# Shaping a nanobody against the phosphocarrier protein HPr

The target is the phosphocarrier protein HPr from unclassified Porticoccaceae: MIYCQLDIINKLGLHARAATKLASTAGRFGCTIRTGKQEPLVDAKSVMSLMLMAASKGTSLVFEFDGEDEQEAQAAISELLADYFGEDE

The starting nanobody, numbered sequentially rather than by an antibody scheme: QLQLVESGGGLVQPGGSLRLSCEASGFTFSDYGMGWYRQAPGKQRELVAFIDDEGTPDYADSVKGRFTISRDNAKNTVYLQMNSLRPEDTAIYYCAANDMDSPLSDPYWGKGTPVTVSS

A model of the two together, with the target as the first chain:
Amino acid sequence: MIYCQLDIINKLGLHARAATKLASTAGRFGCTIRTGKQEPLVDAKSVMSLMLMAASKGTSLVFEFDGEDEQEAQAAISELLADYFGEDE
Amino acid sequence: QLQLVESGGGLVQPGGSLRLSCEASGFTFSDYGMGWYRQAPGKQRELVAFIDDEGTPDYADSVKGRFTISRDNAKNTVYLQMNSLRPEDTAIYYCAANDMDSPLSDPYWGKGTPVTVSS
């Protein structure tokens, strides 16, 4: 199990398009992936749960990865957030 | 002037089915995510189904396997197929539109269509 914090750094934050990219990336992995501003964490593979968090730029999210591919999942999600969800800013 | 008009609500027996429709106008429909919310008497409005601009759906746990959201971009319409209805599904159902590429904001709301599940 991997437990870490990742920052929302893109201008628009975790808006509907970013939430879709996060859920899609998380969905590529078999491990359980949960996230939130604080407990209780929600399923990071659910666009609805991610959108409802309304996480803006500057928000630090807790991530929990639990499964065989947990290291690969953490690396992919860390890269996605660090790359501004693929947005220019 | 974004407009969302829901239809298809009504009275149905437990175990029955209804299909809700929401026709949209005043925006580029294919660029928006669409959702269905419901509000039962004395409760807060809750999101029960969402479909993104590429057609990928998601559901609340309470309706998974019973409800199906879909969209027809040629008709500017989103649907909610509700099967195996239960009395606890009784609520006013609201269509909602979310701009996929805007900062986080409240969805744009329709006026609602009532659904009653009772014997």
């Amino acid at each position: 199990m991997i437990y870490c914090q990742l920052d929302i750094i893109n201008k628009l934050g975790l808006h509907a398009r970013a939430a879709t990219k996060l859920a899609s990336t998380a969905g590529r992995f078999g491990c359980t992936i949960r996230t939130g501003k604080q407990e209780p964490l929600v399923d990071a593979k659910s666009v609805m749960s991610l959108m409802l968090m309304a996480a803006s730029k500057g928000t630090s999210l807790v991530f929990e990865f639990d499964g065989e591919d947990e290291q690969e999942a953490q690396a992919a999600i860390s890269e996605l957030l660090a790359d501004y969800f693929g947005e220019d800013e | 002037q974004l407009q969302l008009v829901e239809s298809g609500g009504g009275l149905v027996q437990p175990g029955g089915s209804l299909r809700l429709s929401c026709e949209a106008s005043g925006f580029t429909f294919s660029d928006y995510g669409m959702g269905w919310y419901r509000q039962a008497p004395g409760k807060q409005r809750e999101l029960v189904a969402f479909i993104d601009d590429e057609g990928t759906p998601d559901y609340a746990d309470s309706v998974k396997g019973r409800f199906t959201i879909s969209r027809d971009n040629a008709k500017n319409t989103v649907y909610l197929q509700m099967n195996s209805l239960r009395p606890e599904d009784t609520a006013i159902y609201y269509c909602a539109a979310n701009d996929m590429d805007s900062p986080l904001s409240d969805p744009y709301w329709g006026k609602g269509t009532p659904v009653t599940v009772s014997s």

Every structure and every shift in binding described here is a computed prediction, not a measurement.

## CDR2 and the target's helices

What happens with D58->E, in the binder's CDR2? The variant ranks far worse than the starting design. D58 hydrogen-bonds to target S46 and to the backbone of target V47 and M48, whereas the E58 variant cannot be placed reliably on HPr. Glutamate keeps the charge but adds a methylene, so reach probably matters here.

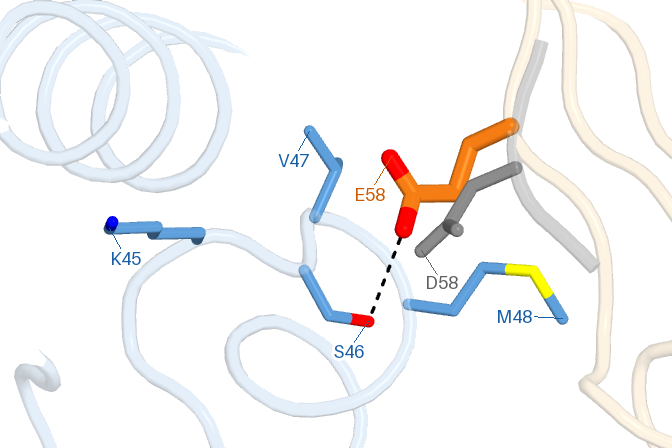
D58->E beside target K45, S46, V47 and M48, with the old side chain in gray, the new in orange and target residues in blue. Here and below, any dashes link polar atoms that lie close in one sampled model; the description keeps to bonds found in a majority of the models.

How does F50->H/Y59->F/L104->I fare, spanning CDR2 and CDR3? It underperforms badly in silico. In the starting binder, F50 rests against target V47, M48 and M51, Y59 grazes M48, and L104 lies against H15, A54 and A55. The variant yields no trustworthy complex, and this comparison cannot divide the blame among three mutations.

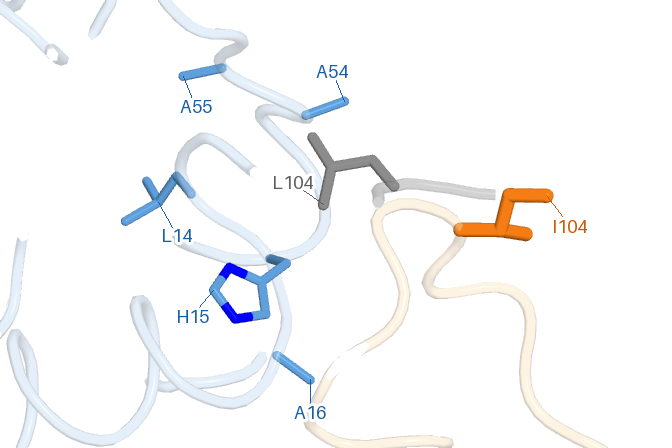
L104->I with target L14, H15, A16, A54 and A55.

What does D53->G do in CDR2? It is predicted to diminish binding sharply. Binder D53 forms a salt bridge with target R17, which glycine cannot make, and the variant's placement becomes uncertain. The missing charge pair is the likely cause, although a more flexible loop may contribute.

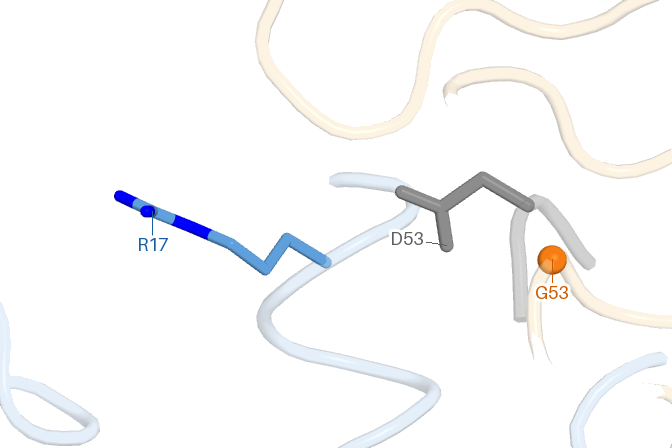
D53->G with target R17.

What if the binder takes D58->V? This ranks far worse, with no dependable binding geometry. Valine is close to aspartate in size, but its hydrocarbon side chain cannot accept hydrogen bonds from target S46 or the neighbouring backbone, which plausibly explains the loss.

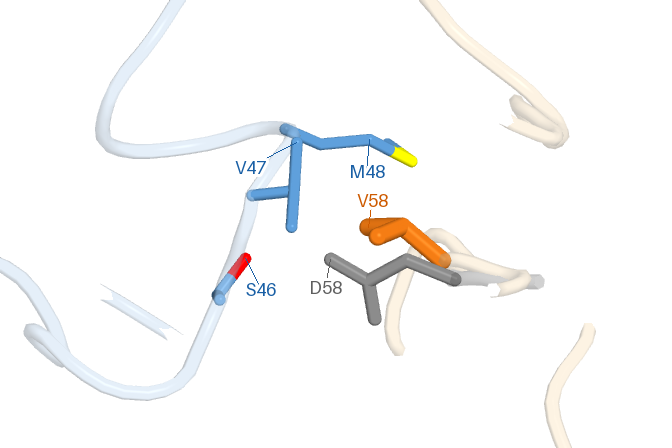
D58->V, overlaid on the earlier design's pose, with target S46, V47 and M48.

And F50->M, on its own? The mutation is predicted to be very harmful, and the starting design remains the incumbent. The binder's F50 ring covers target V47, M48 and M51, while the methionine variant finds no convincing fit. Both side chains are hydrophobic, so this patch may need the breadth and rigidity of a ring.

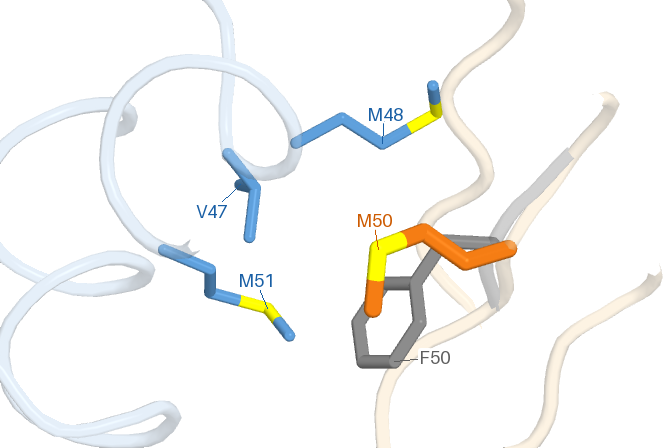
F50->M, overlaid on the earlier design's pose, with target V47, M48 and M51.

## CDR3 and the target's loops

What does L104->I do by itself in CDR3? It outperforms the starting design in silico and becomes the incumbent. Isoleucine keeps leucine's contacts with target H15, A54 and A55 and adds G13, L14 and S56. Branching nearer the backbone seems to fit these two target loops better. The earlier triple's loss therefore probably involves its CDR2 mutations.

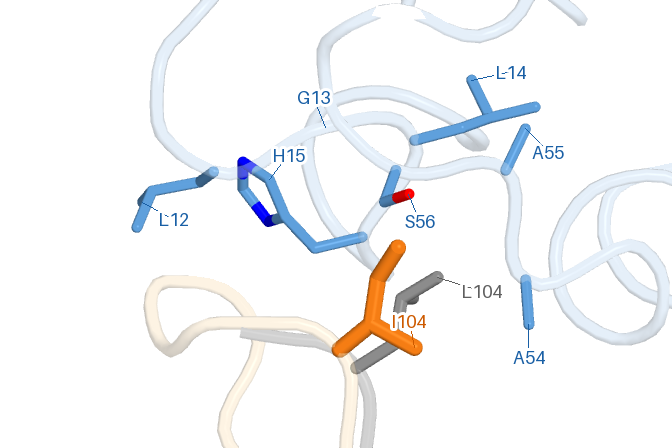
L104->I among target L12, G13, L14, H15, A54, A55 and S56.

What comes of adding M34->L/Y59->F/P103->E? The variant ranks better, and all three mutations carry forward. Binder position 34, in CDR1, has no lasting target contact before or after, and position 59 only brushes target M48 with either ring. In CDR3, P103 leans on target L12, whereas E103 skims L12 and H15. Nearby, binder S102 gains a backbone hydrogen bond to target H15, while I104 loses target A55. A subtle resettling of CDR3 could explain the gain, but no single mutation can be credited.

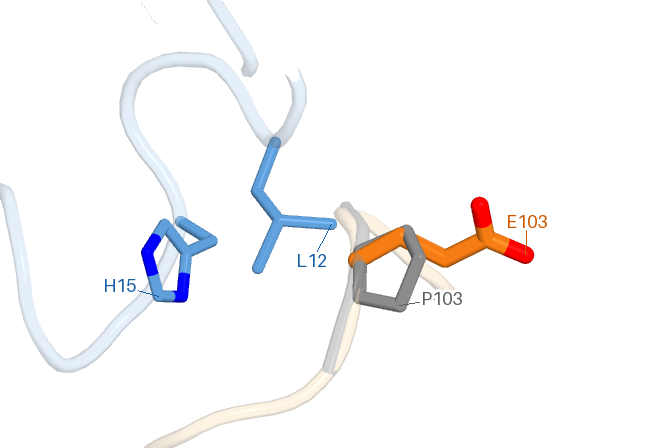
P103->E with target L12 and H15.

## Polar contacts and their neighbours in CDR2 and CDR3

How does D58->E behave in this new background? It ranks far below the incumbent. Binder E58 is now modelled with the same hydrogen bonds as aspartate, to target S46 and the backbone of V47 and M48, and it also presses against V47. Elsewhere, binder I104 regains target A55, but S102 loses its bond to target H15. The local contacts do not explain so large a drop, though the longer side chain may shift the whole nanobody.

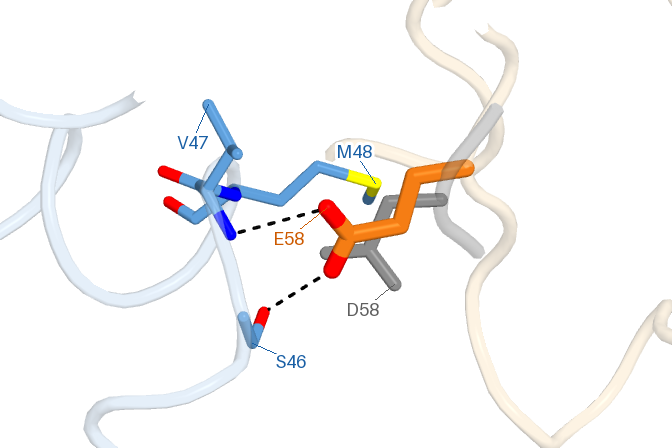
D58->E with target S46, V47 and M48.

What about D101->V in CDR3? Binding is predicted to fall steeply. Binder D101, like D53, forms a salt bridge with target R17, and with valine there the complex is no longer predicted with confidence. The arginine appears to need both acidic partners, since neither makes up for the loss of the other.

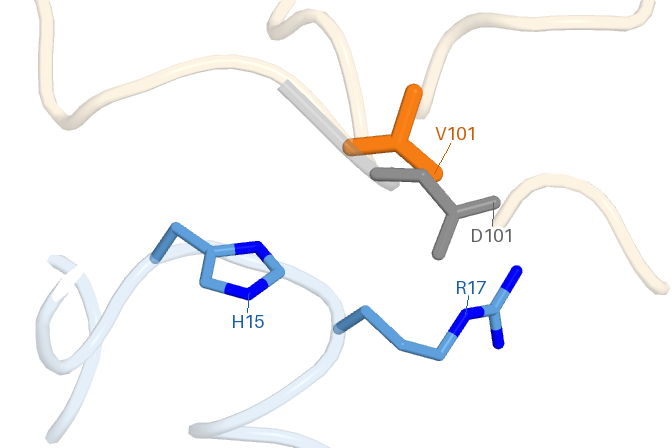
D101->V with target H15 and R17.

Where does D58->Q/N98->L/S102->V land? It falls far short of the incumbent in silico. Binder Q58 touches target V47 and M48 but makes none of aspartate's hydrogen bonds. In CDR3, L98 sits against target M51, which N98 only grazes, while V102 gives up the backbone bond to target H15. Binder F50 also loses target V47 and M48, framework L47 loses target L52, and D101 comes near the like-charged target E87. One closer hydrophobic contact apparently cannot pay for such widespread disruption.

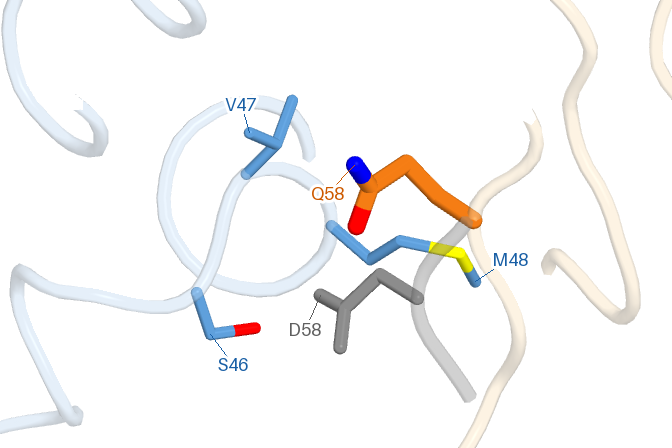
D58->Q with target S46, V47 and M48.

What follows from D52->Q/D58->Y/D101->F? The combination is predicted to be very harmful, and no reliable complex emerges. Binder D52 has only a glancing contact with target T20, but D58 supplies the hydrogen bonds around target S46, and D101 pairs with R17. Replacing either of those two is costly alone, so the result says little about position 52.

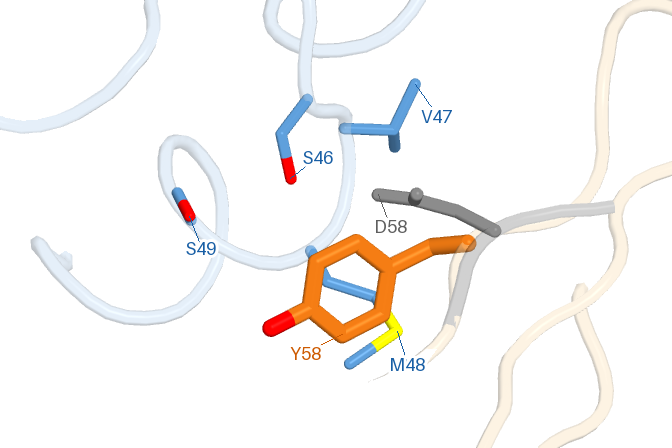
D58->Y, overlaid on the earlier design's pose, with target S46, V47, M48 and S49.

How about F50->Q/N98->L/E103->L? This variant ranks far worse, and its position on HPr is uncertain. Binder N98 and E103 make only light contacts in the incumbent, while F50 covers the hydrophobic patch of target V47, M48 and M51. Trading that ring for a polar amide is a natural suspect, given the methionine result, but the three effects are not separated.

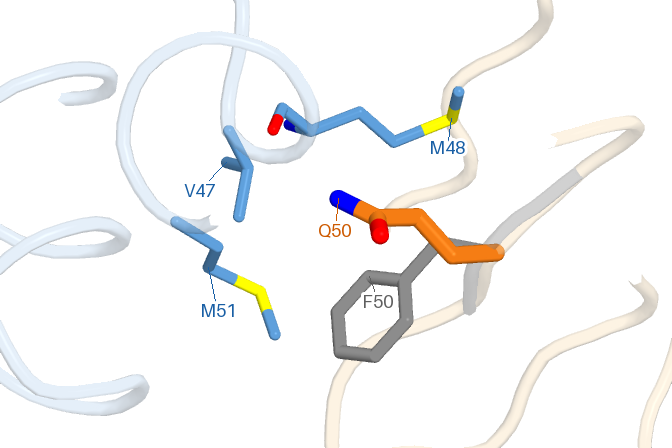
F50->Q, overlaid on the earlier design's pose, with target V47, M48 and M51.

What does the reversion F59->Y do? It is predicted to be harmless, ranking about level, and the incumbent keeps F59. Either ring just brushes target M48, and the one added contact is between binder I104 and target G13, a pairing that comes and goes. The hydroxyl seems unimportant, so the earlier triple's gain more likely comes from M34->L, P103->E or both.

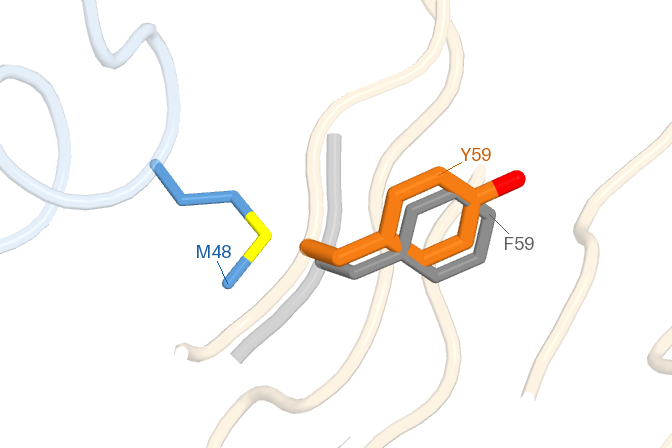
F59->Y with target M48.

What happens with N98->A in CDR3? The variant underperforms by a wide margin in silico. Binder N98 hardly reaches target M51, and alanine has no persistent contact, a difference that looks too small to explain the result. However, binder M100 and S102 both lose backbone hydrogen bonds to target H15, and D58 loses its packing against target S46. The asparagine may therefore support the shape of CDR3.

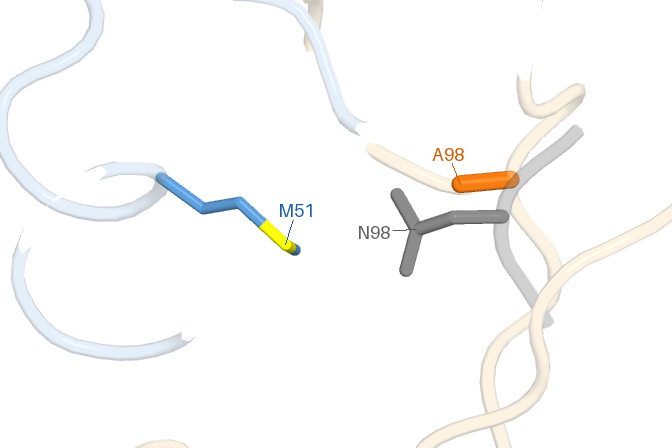
N98->A with target M51.

How does D58->F compare with the incumbent? It is predicted to diminish binding greatly. The ring lies against target T20 and V47 but cannot reproduce aspartate's hydrogen bonds. Binder L47, S102 and I104 also lose contacts with target L52, H15 and S56, respectively. Together with the other replacements at 58, this suggests a site that selects for both short reach and hydrogen-bond acceptors.

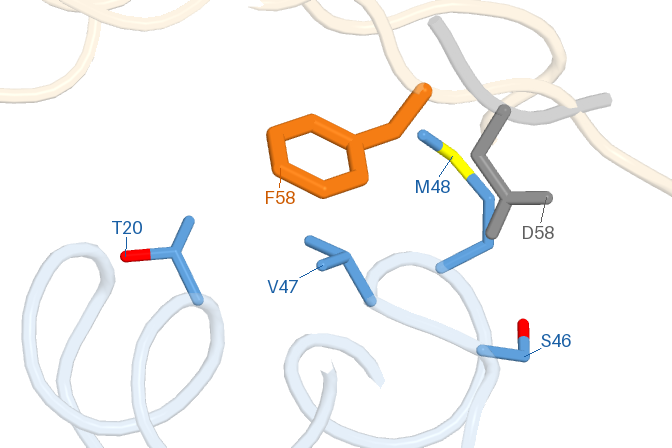
D58->F with target T20, S46, V47 and M48.

## CDR3 around target H15

What is the effect of S102->G? It is predicted to boost binding, and the variant becomes the incumbent. Binder G102 keeps the backbone hydrogen bond to target H15, and I104 picks up its contact with target G13. The serine side chain seems dispensable, and glycine's wider range of backbone angles may let the loop settle with less strain.

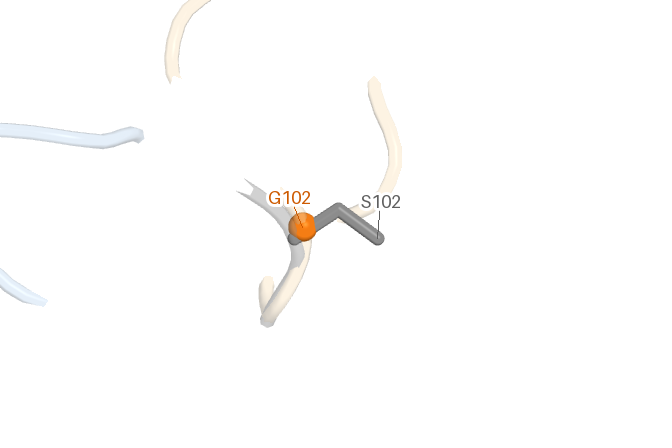
S102->G, with no target residue near enough to be drawn.

What does D52->T/E103->P/I104->P bring? It ranks worse than the incumbent. Binder T52 grazes target T20 just as aspartate does, and P103 restores packing against target L12. P104, however, retains only H15 from isoleucine's spread over target G13, L14, H15, A54 and S56. That smaller footprint is a plausible cause, although the other mutations may contribute.

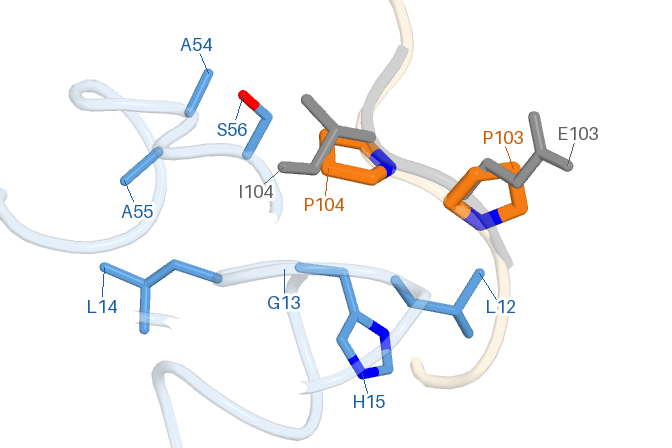
I104->P/E103->P with target L12, G13, L14, H15, A54, A55 and S56.

And I104->V alone? It underperforms heavily in silico, so the incumbent keeps isoleucine. Binder V104 still meets target G13, L14, H15 and A54, and even adds a hydrogen bond between its backbone and that of L12, but it no longer reaches S56. Valine shares isoleucine's branching and is one carbon smaller, so incomplete filling may be the problem, though the contact changes look modest for such a drop.

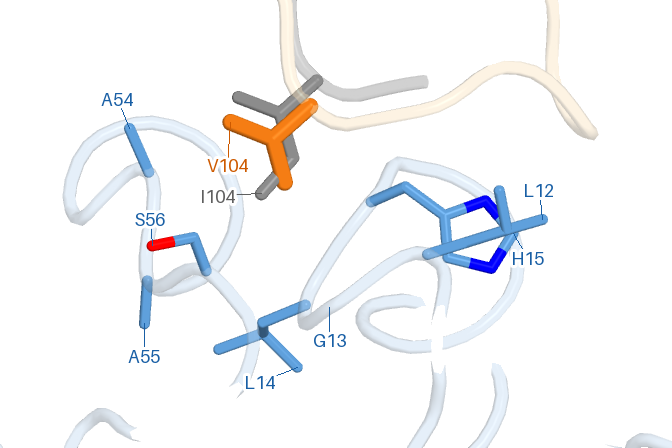
I104->V with target L12, G13, L14, H15, A54, A55 and S56.

## The interface as a whole

The best design carries M34->L/Y59->F/S102->G/P103->E/L104->I, ranks far better than the start and has a confidently predicted interface.

Its sequence is: QLQLVESGGGLVQPGGSLRLSCEASGFTFSDYGLGWYRQAPGKQRELVAFIDDEGTPDFADSVKGRFTISRDNAKNTVYLQMNSLRPEDTAIYYCAANDMDGEISDPYWGKGTPVTVSS

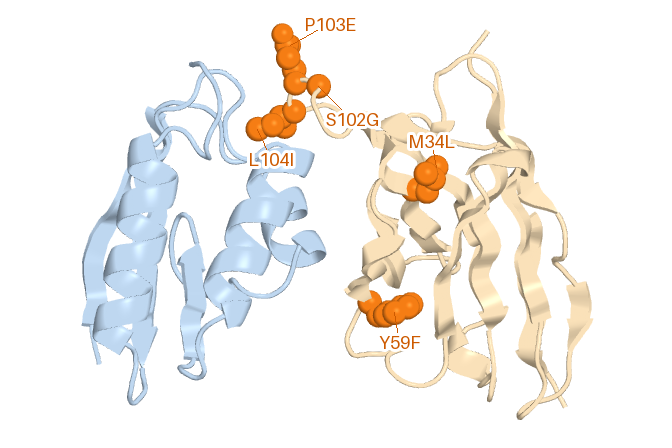
The final complex, with the target in pale blue, the binder in pale orange and side chains that differ from the start as orange spheres.

What, then, does HPr want from a binder? Along its helices, the predictions favor aspartate at binder position 58, bonding to target S46 and the backbone of V47 and M48. They favor phenylalanine at 50 over target V47, M48 and M51, and aspartates at both 53 and 101 for target R17. Binder L47 meets target M48 and L52, and binder M100 meets A16 and R17, though neither position is varied.

Against the target's loops, the predictions favor isoleucine at binder position 104, glycine at 102 beside target H15, and a retained asparagine at 98. Position 59 accepts phenylalanine or tyrosine, while the separate contributions of L34 and E103 remain unresolved.

The predictions argue against lengthening binder D58 or making it hydrophobic, removing either acid that pairs with target R17, replacing the F50 ring, and shortening I104. They also caution against treating a residue such as binder N98 as expendable merely because it scarcely meets the target.